The surface that this nanobody covers on its target, a metallothionein, is made of loops, where aromatic and polar side chains lie among several cysteines.

The target sequence is: MEKEITLESIIACPNCGHQKEETMPTDACQYFYECESCREVIKPKQGDCCVYCSYGTKKCPPVQNGTCNC

The starting nanobody is: EVQLVESGGGLVQPGRSLTLSCAASGFTVIDYLMTWYRQAPGKQRELVAFIYEGHRRYADSVKGRFTISRDNAKNSIYLQMNSLRPEDTALYYCAADQDGRYYYRTNPDYWGQGTQVTVSS

Predicted starting complex, target first:
């Protein structure tokens, strides 16, 4: 079975609950994300590498392909 | 011209401390996301710590033992490493990313040649 990397994730703002589908970077971890609704700049939860790992429906690409072990 | 120059590495016994320095030229460290990475032979490069504005992040394996800091007057960042263990043995790199929302494990905007830290009896 071939492992595929998903680039789309639905991120949910922990401050206001607004959801948006985002295309995640393939070779980077996003640490700061500004919610377009409430303008809050969110950070990953303790232990997570990026905002998508904390608040998204998919892990970021580096975690998905096993090149990141935050 | 942009340069990052790491220094302060060496051979130390387990339980000892070491301070690494990264001196930057060609840009101002306060404006960049500055990161320490490390890589041991045969292993993937891993995040150690980063500093950006008032925010600091540490890998779980070093949290409580390592401290990242910035000296704006010397345009430098530092890594204070306490309670060193043999598994901390690695080549330590500093790196810089202009877009402070992201950090790039394999292809940061800039990085240095690294300084070797060896923790051994």
């Amino acid at each position: 079975m071939e492992k595929e990397i998903t680039l789309e994730s639905i991120i949910a703002c922990p401050n206001c609950g607004h959801q948006k589908e985002e295309t995640m970077p393939t070779d980077a971890c996003q640490y700061f994300y500004e919610c377009e609704s409430c303008r809050e700049v969110i950070k990953p939860k303790q232990g997570d590498c990026c905002v998508y790992c904390s608040y998204g429906t998919k892990k970021c690409p580096p975690v998905q392909n096993g090149t990141c072990n935050c | 011209e942009v340069q990052l120059v790491e220094s302060g590495g060496g051979l130390v016994q387990p339980g000892r401390s070491l301070t690494l320095s990264c001196a930057a030229s060609g840009f101002t460290v306060i404006d960049y996301l500055m990161t320490w990475y490390r890589q041991a032979p045969g292993k993937q490069r891993e995040l150690v710590a980063f500093i950006y504005e008032g925010h600091r992040r540490y890998a779980d394996s070093v949290k409580g033992r390592f401290t990242i800091s910035r000296d704006n007057a010397k345009n430098s960042i530092y890594l204070q490493m306490n309670s060193l263990r043999p598994e901390d043995t690695a080549l330590y790199y500093c790196a810089a990313d202009q877009d402070g929302r992201y950090y790039y494990r394999t292809n940061p905007d800039y990085w240095g040649q690294g300084t070797q830290v060896t923790v051994s009896s």

Every structure and every effect on binding described here comes from computational prediction, and none from a laboratory measurement. Residues are numbered sequentially along each chain, without an antibody numbering scheme. We compare each candidate with the working design, the best sequence up to that point.

## Tryptophan at 102

Should we expect tighter or looser binding after p.Tyr102Trp? Looser. The mutation replaces a phenol in the binder's CDR3 loop with a bulkier indole. Neither this candidate nor the starting design settles into a reliable position on the target, so contacts cannot explain the decline. We keep tyrosine.

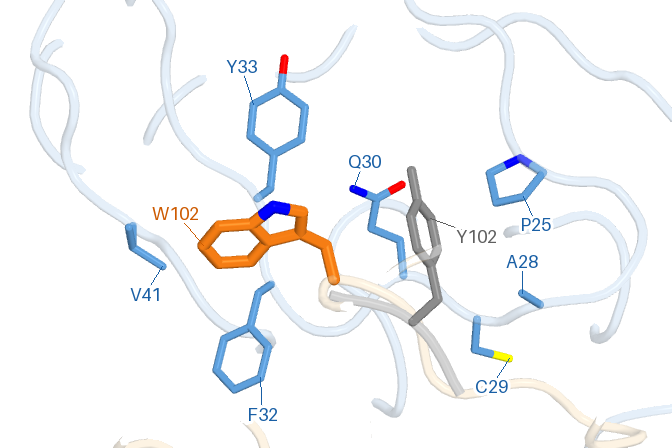
The p.Tyr102Trp mutation, with the old side chain in gray, the new one in orange, and target residues including Pro25, Gln30 and Phe32 in blue. In every panel, a dashed line is a polar contact in that particular model; the description keeps to bonds found in a majority of the models.

## Histidine at 102

Is predicted binding diminished in the p.Tyr102His candidate? Yes, diminished. Histidine offers a smaller, more polar ring at the same position, and the placement of the binder stays uncertain. With a larger and a smaller ring both falling short, tyrosine may be the better fit.

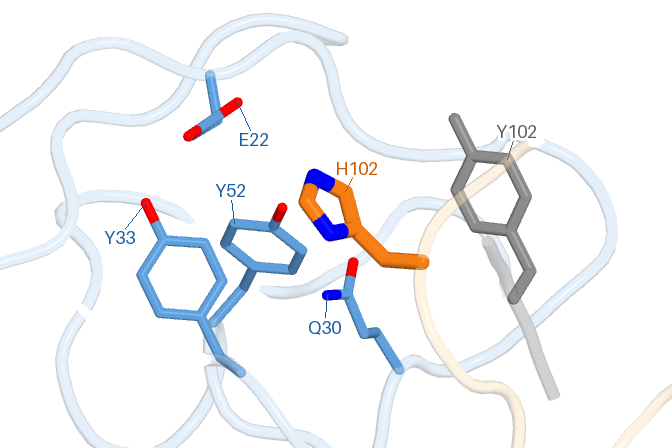
The p.Tyr102His mutation, with the old binder laid onto the new pose, beside target Glu22, Gln30, Tyr33 and Tyr52.

## Histidine at 101

Is the p.Arg101His candidate modelled as a poorer binder than the working design? No, as a roughly equivalent one. The new CDR3 histidine only grazes target Cys29 and Gln30, and we have no dependable picture of the arginine to compare it with. Such light contact seems to add little, and arginine stays.

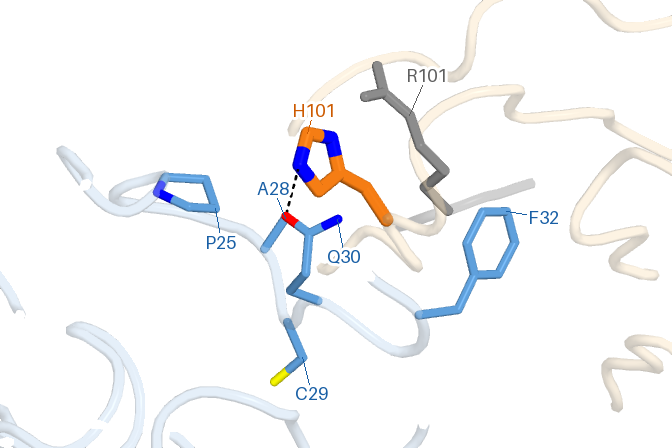
The p.Arg101His mutation among target Pro25, Ala28, Cys29, Gln30 and Phe32.

## Methionine at 57

Is predicted binding preserved with p.Arg57Met? Preserved and greatly improved. The binder now takes up a well-defined position, although this CDR2 methionine merely brushes target Tyr31. So faint a contact hardly explains the gain. Perhaps a flexible, neutral side chain is easier to accommodate beside that ring than a charged arginine, which is costly to strip of water. This candidate becomes the working design.

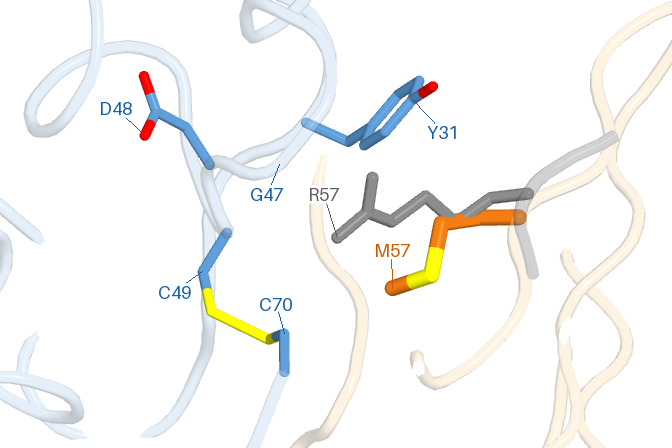
The p.Arg57Met mutation with target Tyr31, Gly47, Asp48, Cys49 and Cys70.

## Alanine at 50

Is the nanobody expected to bind better with p.Phe50Ala? No, far worse. In the working design, Phe50 of CDR2 rests against target Tyr31. Alanine cuts the side chain back to a methyl group, and the binder can no longer be placed reliably, probably because that aromatic contact helps to seat it.

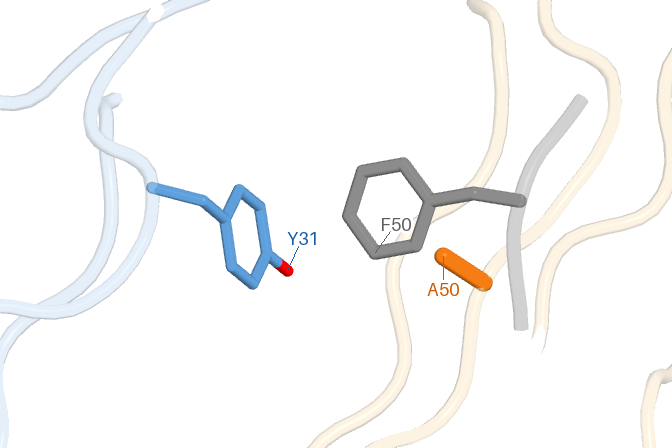
The p.Phe50Ala mutation beside target Tyr31.

## Serine at 52

Tighter or looser in the prediction after p.Tyr52Ser? Much looser. The binder's Tyr52, also in CDR2, lies against target Phe32, whereas the serine candidate has no settled binding position. Serine keeps a hydroxyl but gives up the ring, which suggests that broad aromatic surface is what suits this phenylalanine.

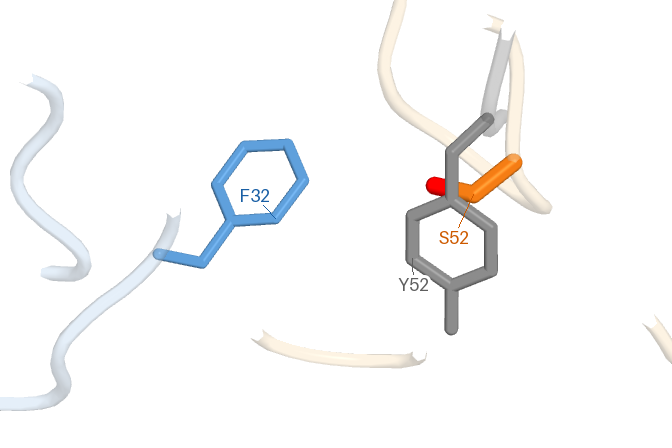
The binder's p.Tyr52Ser mutation beside target Phe32.

## Isoleucine at 50

Is computed binding diminished by p.Phe50Ile? Yes, severely. Isoleucine is hydrophobic, like the phenylalanine that meets target Tyr31, yet the complex becomes as uncertain as it does with alanine. Hydrophobicity alone therefore seems insufficient: a short, branched chain probably cannot match the reach and flat face of the ring.

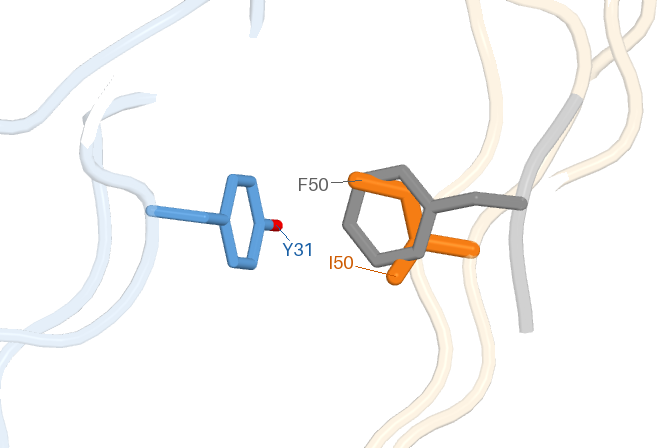
The p.Phe50Ile mutation next to target Tyr31.

## Asparagine at 101

Does p.Arg101Asn make a poorer predicted binder than the working design? Yes, a far poorer one. The backbone of binder Arg101 hydrogen-bonds to the backbone of target Tyr31 and Phe32, and with asparagine no clear arrangement emerges. Asparagine has the same backbone atoms to offer, so the effect may be indirect, through the shape of CDR3.

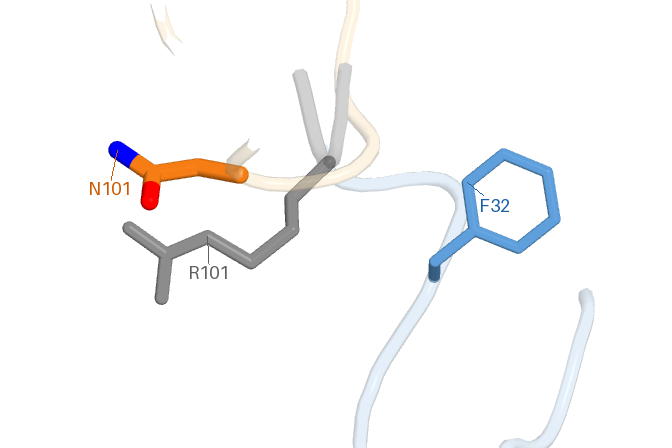
The p.Arg101Asn candidate laid onto the earlier design's pose, beside target Phe32.

## Asparagine at 105

Is modelled binding preserved in the p.Arg105Asn candidate? No, it is sharply reduced. Arginine and asparagine at this CDR3 position each touch target Ala28, so that contact does not account for the drop. The mutation does remove a positive charge near target Asp27, and a lost electrostatic attraction is one possible cause.

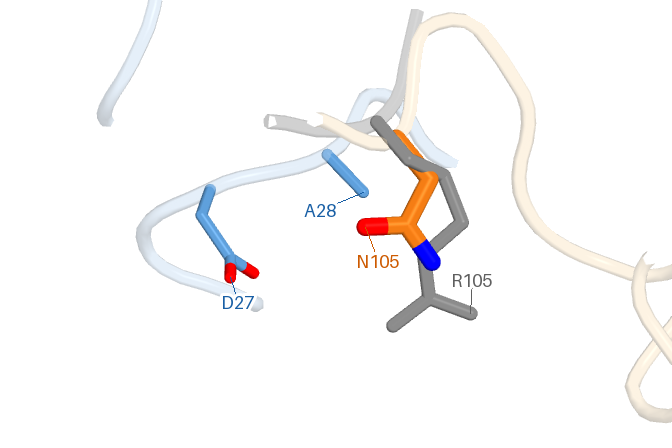
The p.Arg105Asn mutation with target Asp27 and Ala28.

## Leucine at 101

Do we predict better binding with p.Arg101Leu? No, much worse. Leucine retains the backbone hydrogen bond to target Tyr31, but leans on Phe32 where arginine bonds to its backbone. The added hydrophobic contact apparently fails to replace what arginine provides, though we cannot be sure that the missing bond is to blame.

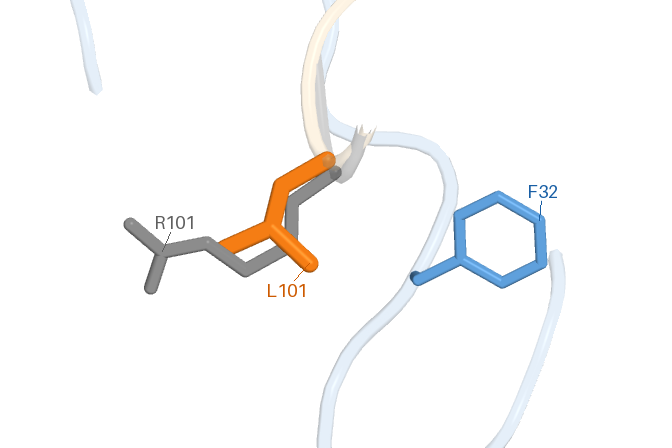
The p.Arg101Leu mutation beside target Phe32.

## Isoleucine at 103

Tighter or looser computed binding after p.Tyr103Ile? Tighter. Like tyrosine, this CDR3 isoleucine nestles against target Cys29, Tyr31 and Cys49 and pairs its backbone with that of Cys29. It gives up the hydrogen bond from the tyrosine hydroxyl to the backbone of Cys49.

The neighbours adjust too. Binder Phe50 now reaches target Phe32, and binder Tyr104 gains contact with target Cys70 and a hydrogen bond to the backbone of Asn69, while binder His55 leaves target Lys43. A compact hydrophobic side chain may let the surrounding loops sit more snugly. Ile103 joins Met57 in the working design.

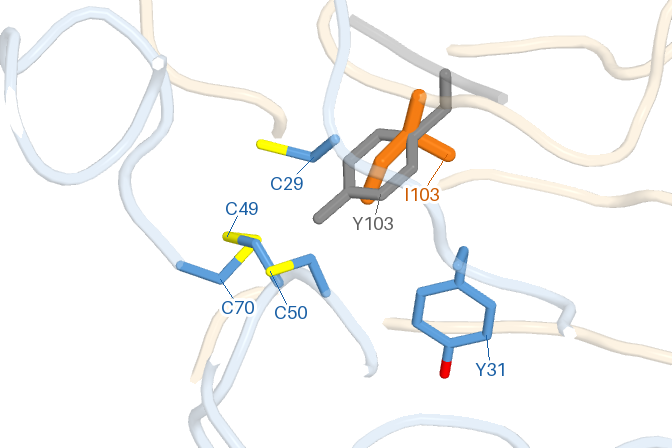
The p.Tyr103Ile mutation among target Cys29, Tyr31, Cys49, Cys50 and Cys70.

## Aspartate at 105

Is binding expected to diminish with p.Arg105Asp? Yes, greatly. Arginine lies against target Ala28, but the aspartate candidate finds no convincing position. Reversing the charge could make the binder repel target Asp27, a reading that agrees with the loss seen for neutral asparagine.

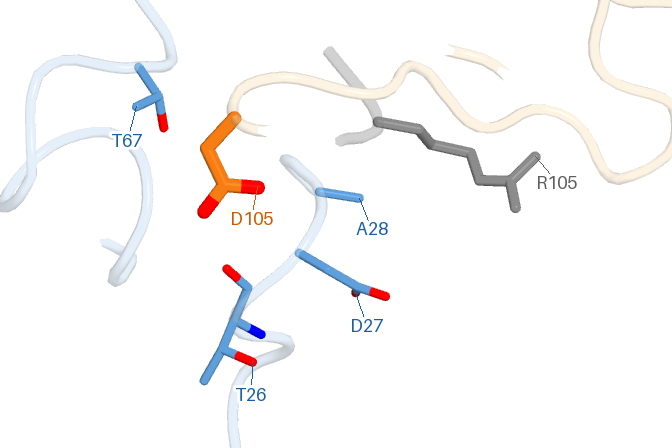
The p.Arg105Asp candidate laid onto the earlier design's pose, with target Thr26, Asp27, Ala28 and Thr67.

## Glycine at 101

Is the p.Arg101Gly candidate a poorer binder in the prediction? Yes, by a wide margin. The backbone hydrogen bonds to target Tyr31 and Phe32 survive, so the contacts leave this result unexplained. Taken with asparagine and leucine, it suggests that the arginine side chain matters, perhaps by shaping the loop. Histidine's neutral result comes from the starting design, which may have little to lose.

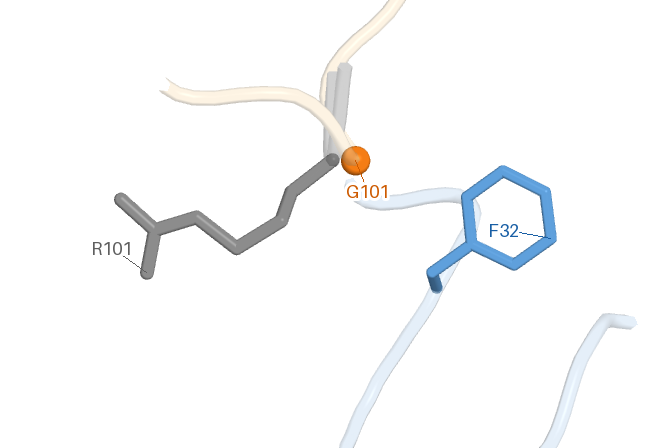
The p.Arg101Gly mutation next to target Phe32.

## Valine at 104

Does predicted binding survive p.Tyr104Val intact? No, it is heavily reduced. Tyr104 in CDR3 spreads across target Cys49, Cys68, Asn69 and Cys70, and hydrogen-bonds to the backbone of Asn69. With valine the binding position is unresolved. Valine has no hydroxyl and is probably too short to span these loops.

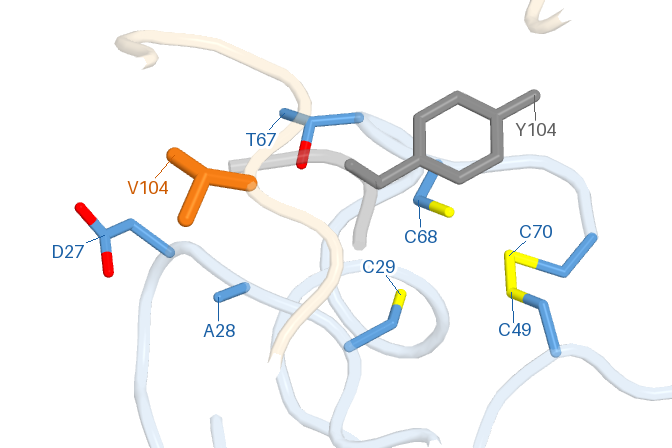
The p.Tyr104Val mutation with target residues including Cys49, Cys68 and Cys70.

## Glycine at 106

Does the modelled nanobody bind better with p.Thr106Gly? No, far worse. Thr106 in CDR3 holds the backbone of target Asp27 through its own backbone and its hydroxyl. Glycine removes the hydroxyl and makes the chain more flexible, and either change could explain why the complex loses its definition.

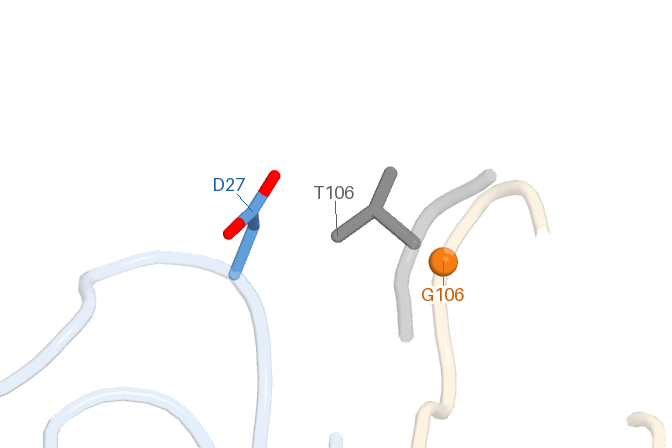
The p.Thr106Gly mutation beside target Asp27.

## Aspartate at 106

Is the predicted hold tighter or looser after p.Thr106Asp? Far looser. The hydrogen bonds to target Asp27 disappear, and the new aspartate makes no lasting contact. Binder Tyr104 also shifts from target Cys68, Asn69 and Cys70 toward Asp27 and Ala28. As with glycine, losing the threonine hydroxyl plausibly unfastens the loop, and here like charges may add repulsion.

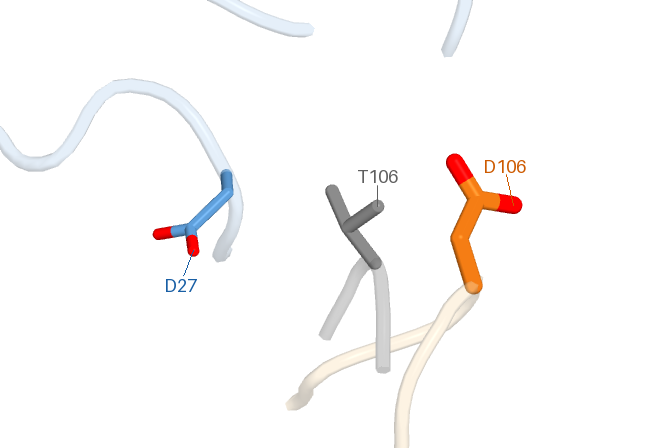
The p.Thr106Asp mutation next to target Asp27.

## Proline at 102

Is computed binding diminished in the p.Tyr102Pro candidate? Yes, drastically. The working design's Tyr102 covers target Pro25, Ala28 and Gln30, while the proline candidate has no trustworthy placement. Proline removes the aromatic ring and constrains the backbone between residues that hydrogen-bond to the target. Together with tryptophan and histidine, it points to a preference for tyrosine's particular shape.

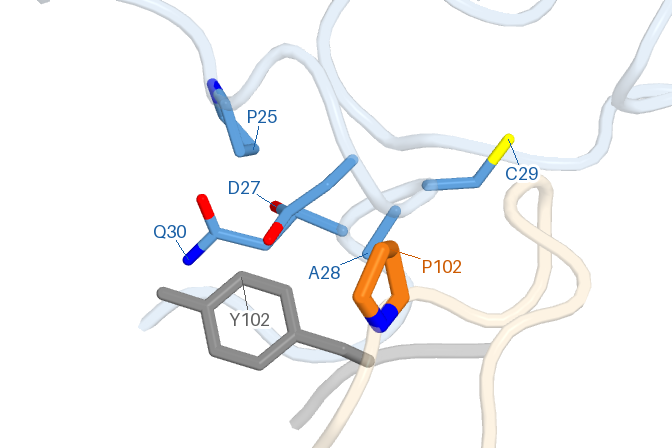
The p.Tyr102Pro candidate laid onto the earlier design's pose, with target Pro25, Asp27, Ala28, Cys29 and Gln30.

## Arginine at 104

Should we expect p.Tyr104Arg to give a poorer binder than the working design? Yes, much poorer. Arginine forms a salt bridge with target Asp27 and touches Ala28, abandoning the cysteine-rich patch that tyrosine covers. Meanwhile binder Arg105 loses Ala28, and binder Thr106 loses its hydrogen bonds to Asp27. The salt bridge seems a poor trade, and valine's result likewise argues for keeping that patch covered.

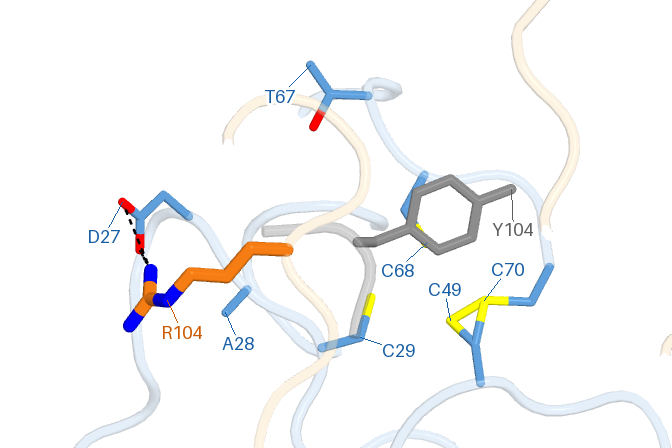
The p.Tyr104Arg mutation with target residues including Asp27, Ala28, Cys49, Cys68 and Cys70.

## Lysine at 105

Is predicted binding preserved with p.Arg105Lys? Yes, essentially preserved. Lysine meets target Ala28 as arginine does and keeps the positive charge. Since asparagine and aspartate fare so badly, we can infer that a long, positively charged side chain suits this spot, although no salt bridge appears. With no clear gain, the working design keeps arginine.

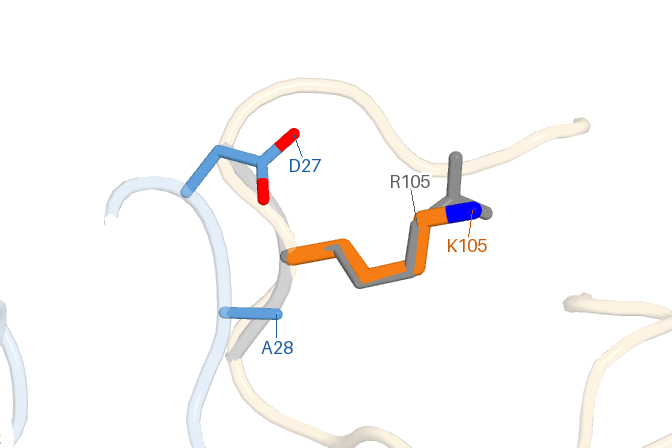
The p.Arg105Lys mutation with target Asp27 and Ala28.

## What the target asks of a binder

The best design carries p.Arg57Met and p.Tyr103Ile. It has a confidently modelled interface and is predicted to bind far better than the start.

Its sequence is: EVQLVESGGGLVQPGRSLTLSCAASGFTVIDYLMTWYRQAPGKQRELVAFIYEGHRMYADSVKGRFTISRDNAKNSIYLQMNSLRPEDTALYYCAADQDGRYIYRTNPDYWGQGTQVTVSS

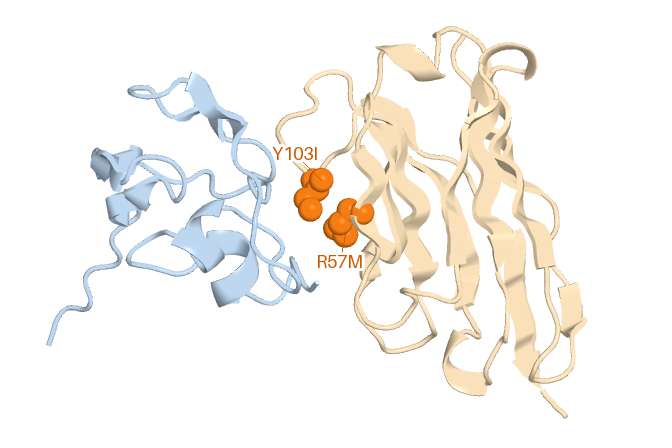
The whole final complex, with the target in pale blue, the binder in pale orange, and the side chains from p.Arg57Met and p.Tyr103Ile as orange spheres.

In CDR2, the predictions favor aromatic rings at 50 and 52 against target Tyr31 and Phe32, and neutral methionine over arginine at 57. Binder His55 also meets Phe32, but no candidate tests it.

In CDR3, they favor a stretch whose backbone pairs with the target's at binder positions 101, 103 and 106. Its preferred side chains are arginine at 101, tyrosine at 102 over target Pro25, Ala28 and Gln30, compact isoleucine at 103, and tyrosine at 104 across the target's cysteines. Position 105 accepts arginine or lysine, and 106 does best with threonine, whose hydroxyl reaches the backbone of target Asp27.

The predictions disfavor removing the rings at 50, 52, 102 or 104, placing an acid at 105 or 106, and putting glycine at 101 or 106. They also caution against judging a mutation by its own contacts alone, since even a new salt bridge can come at the expense of its neighbours.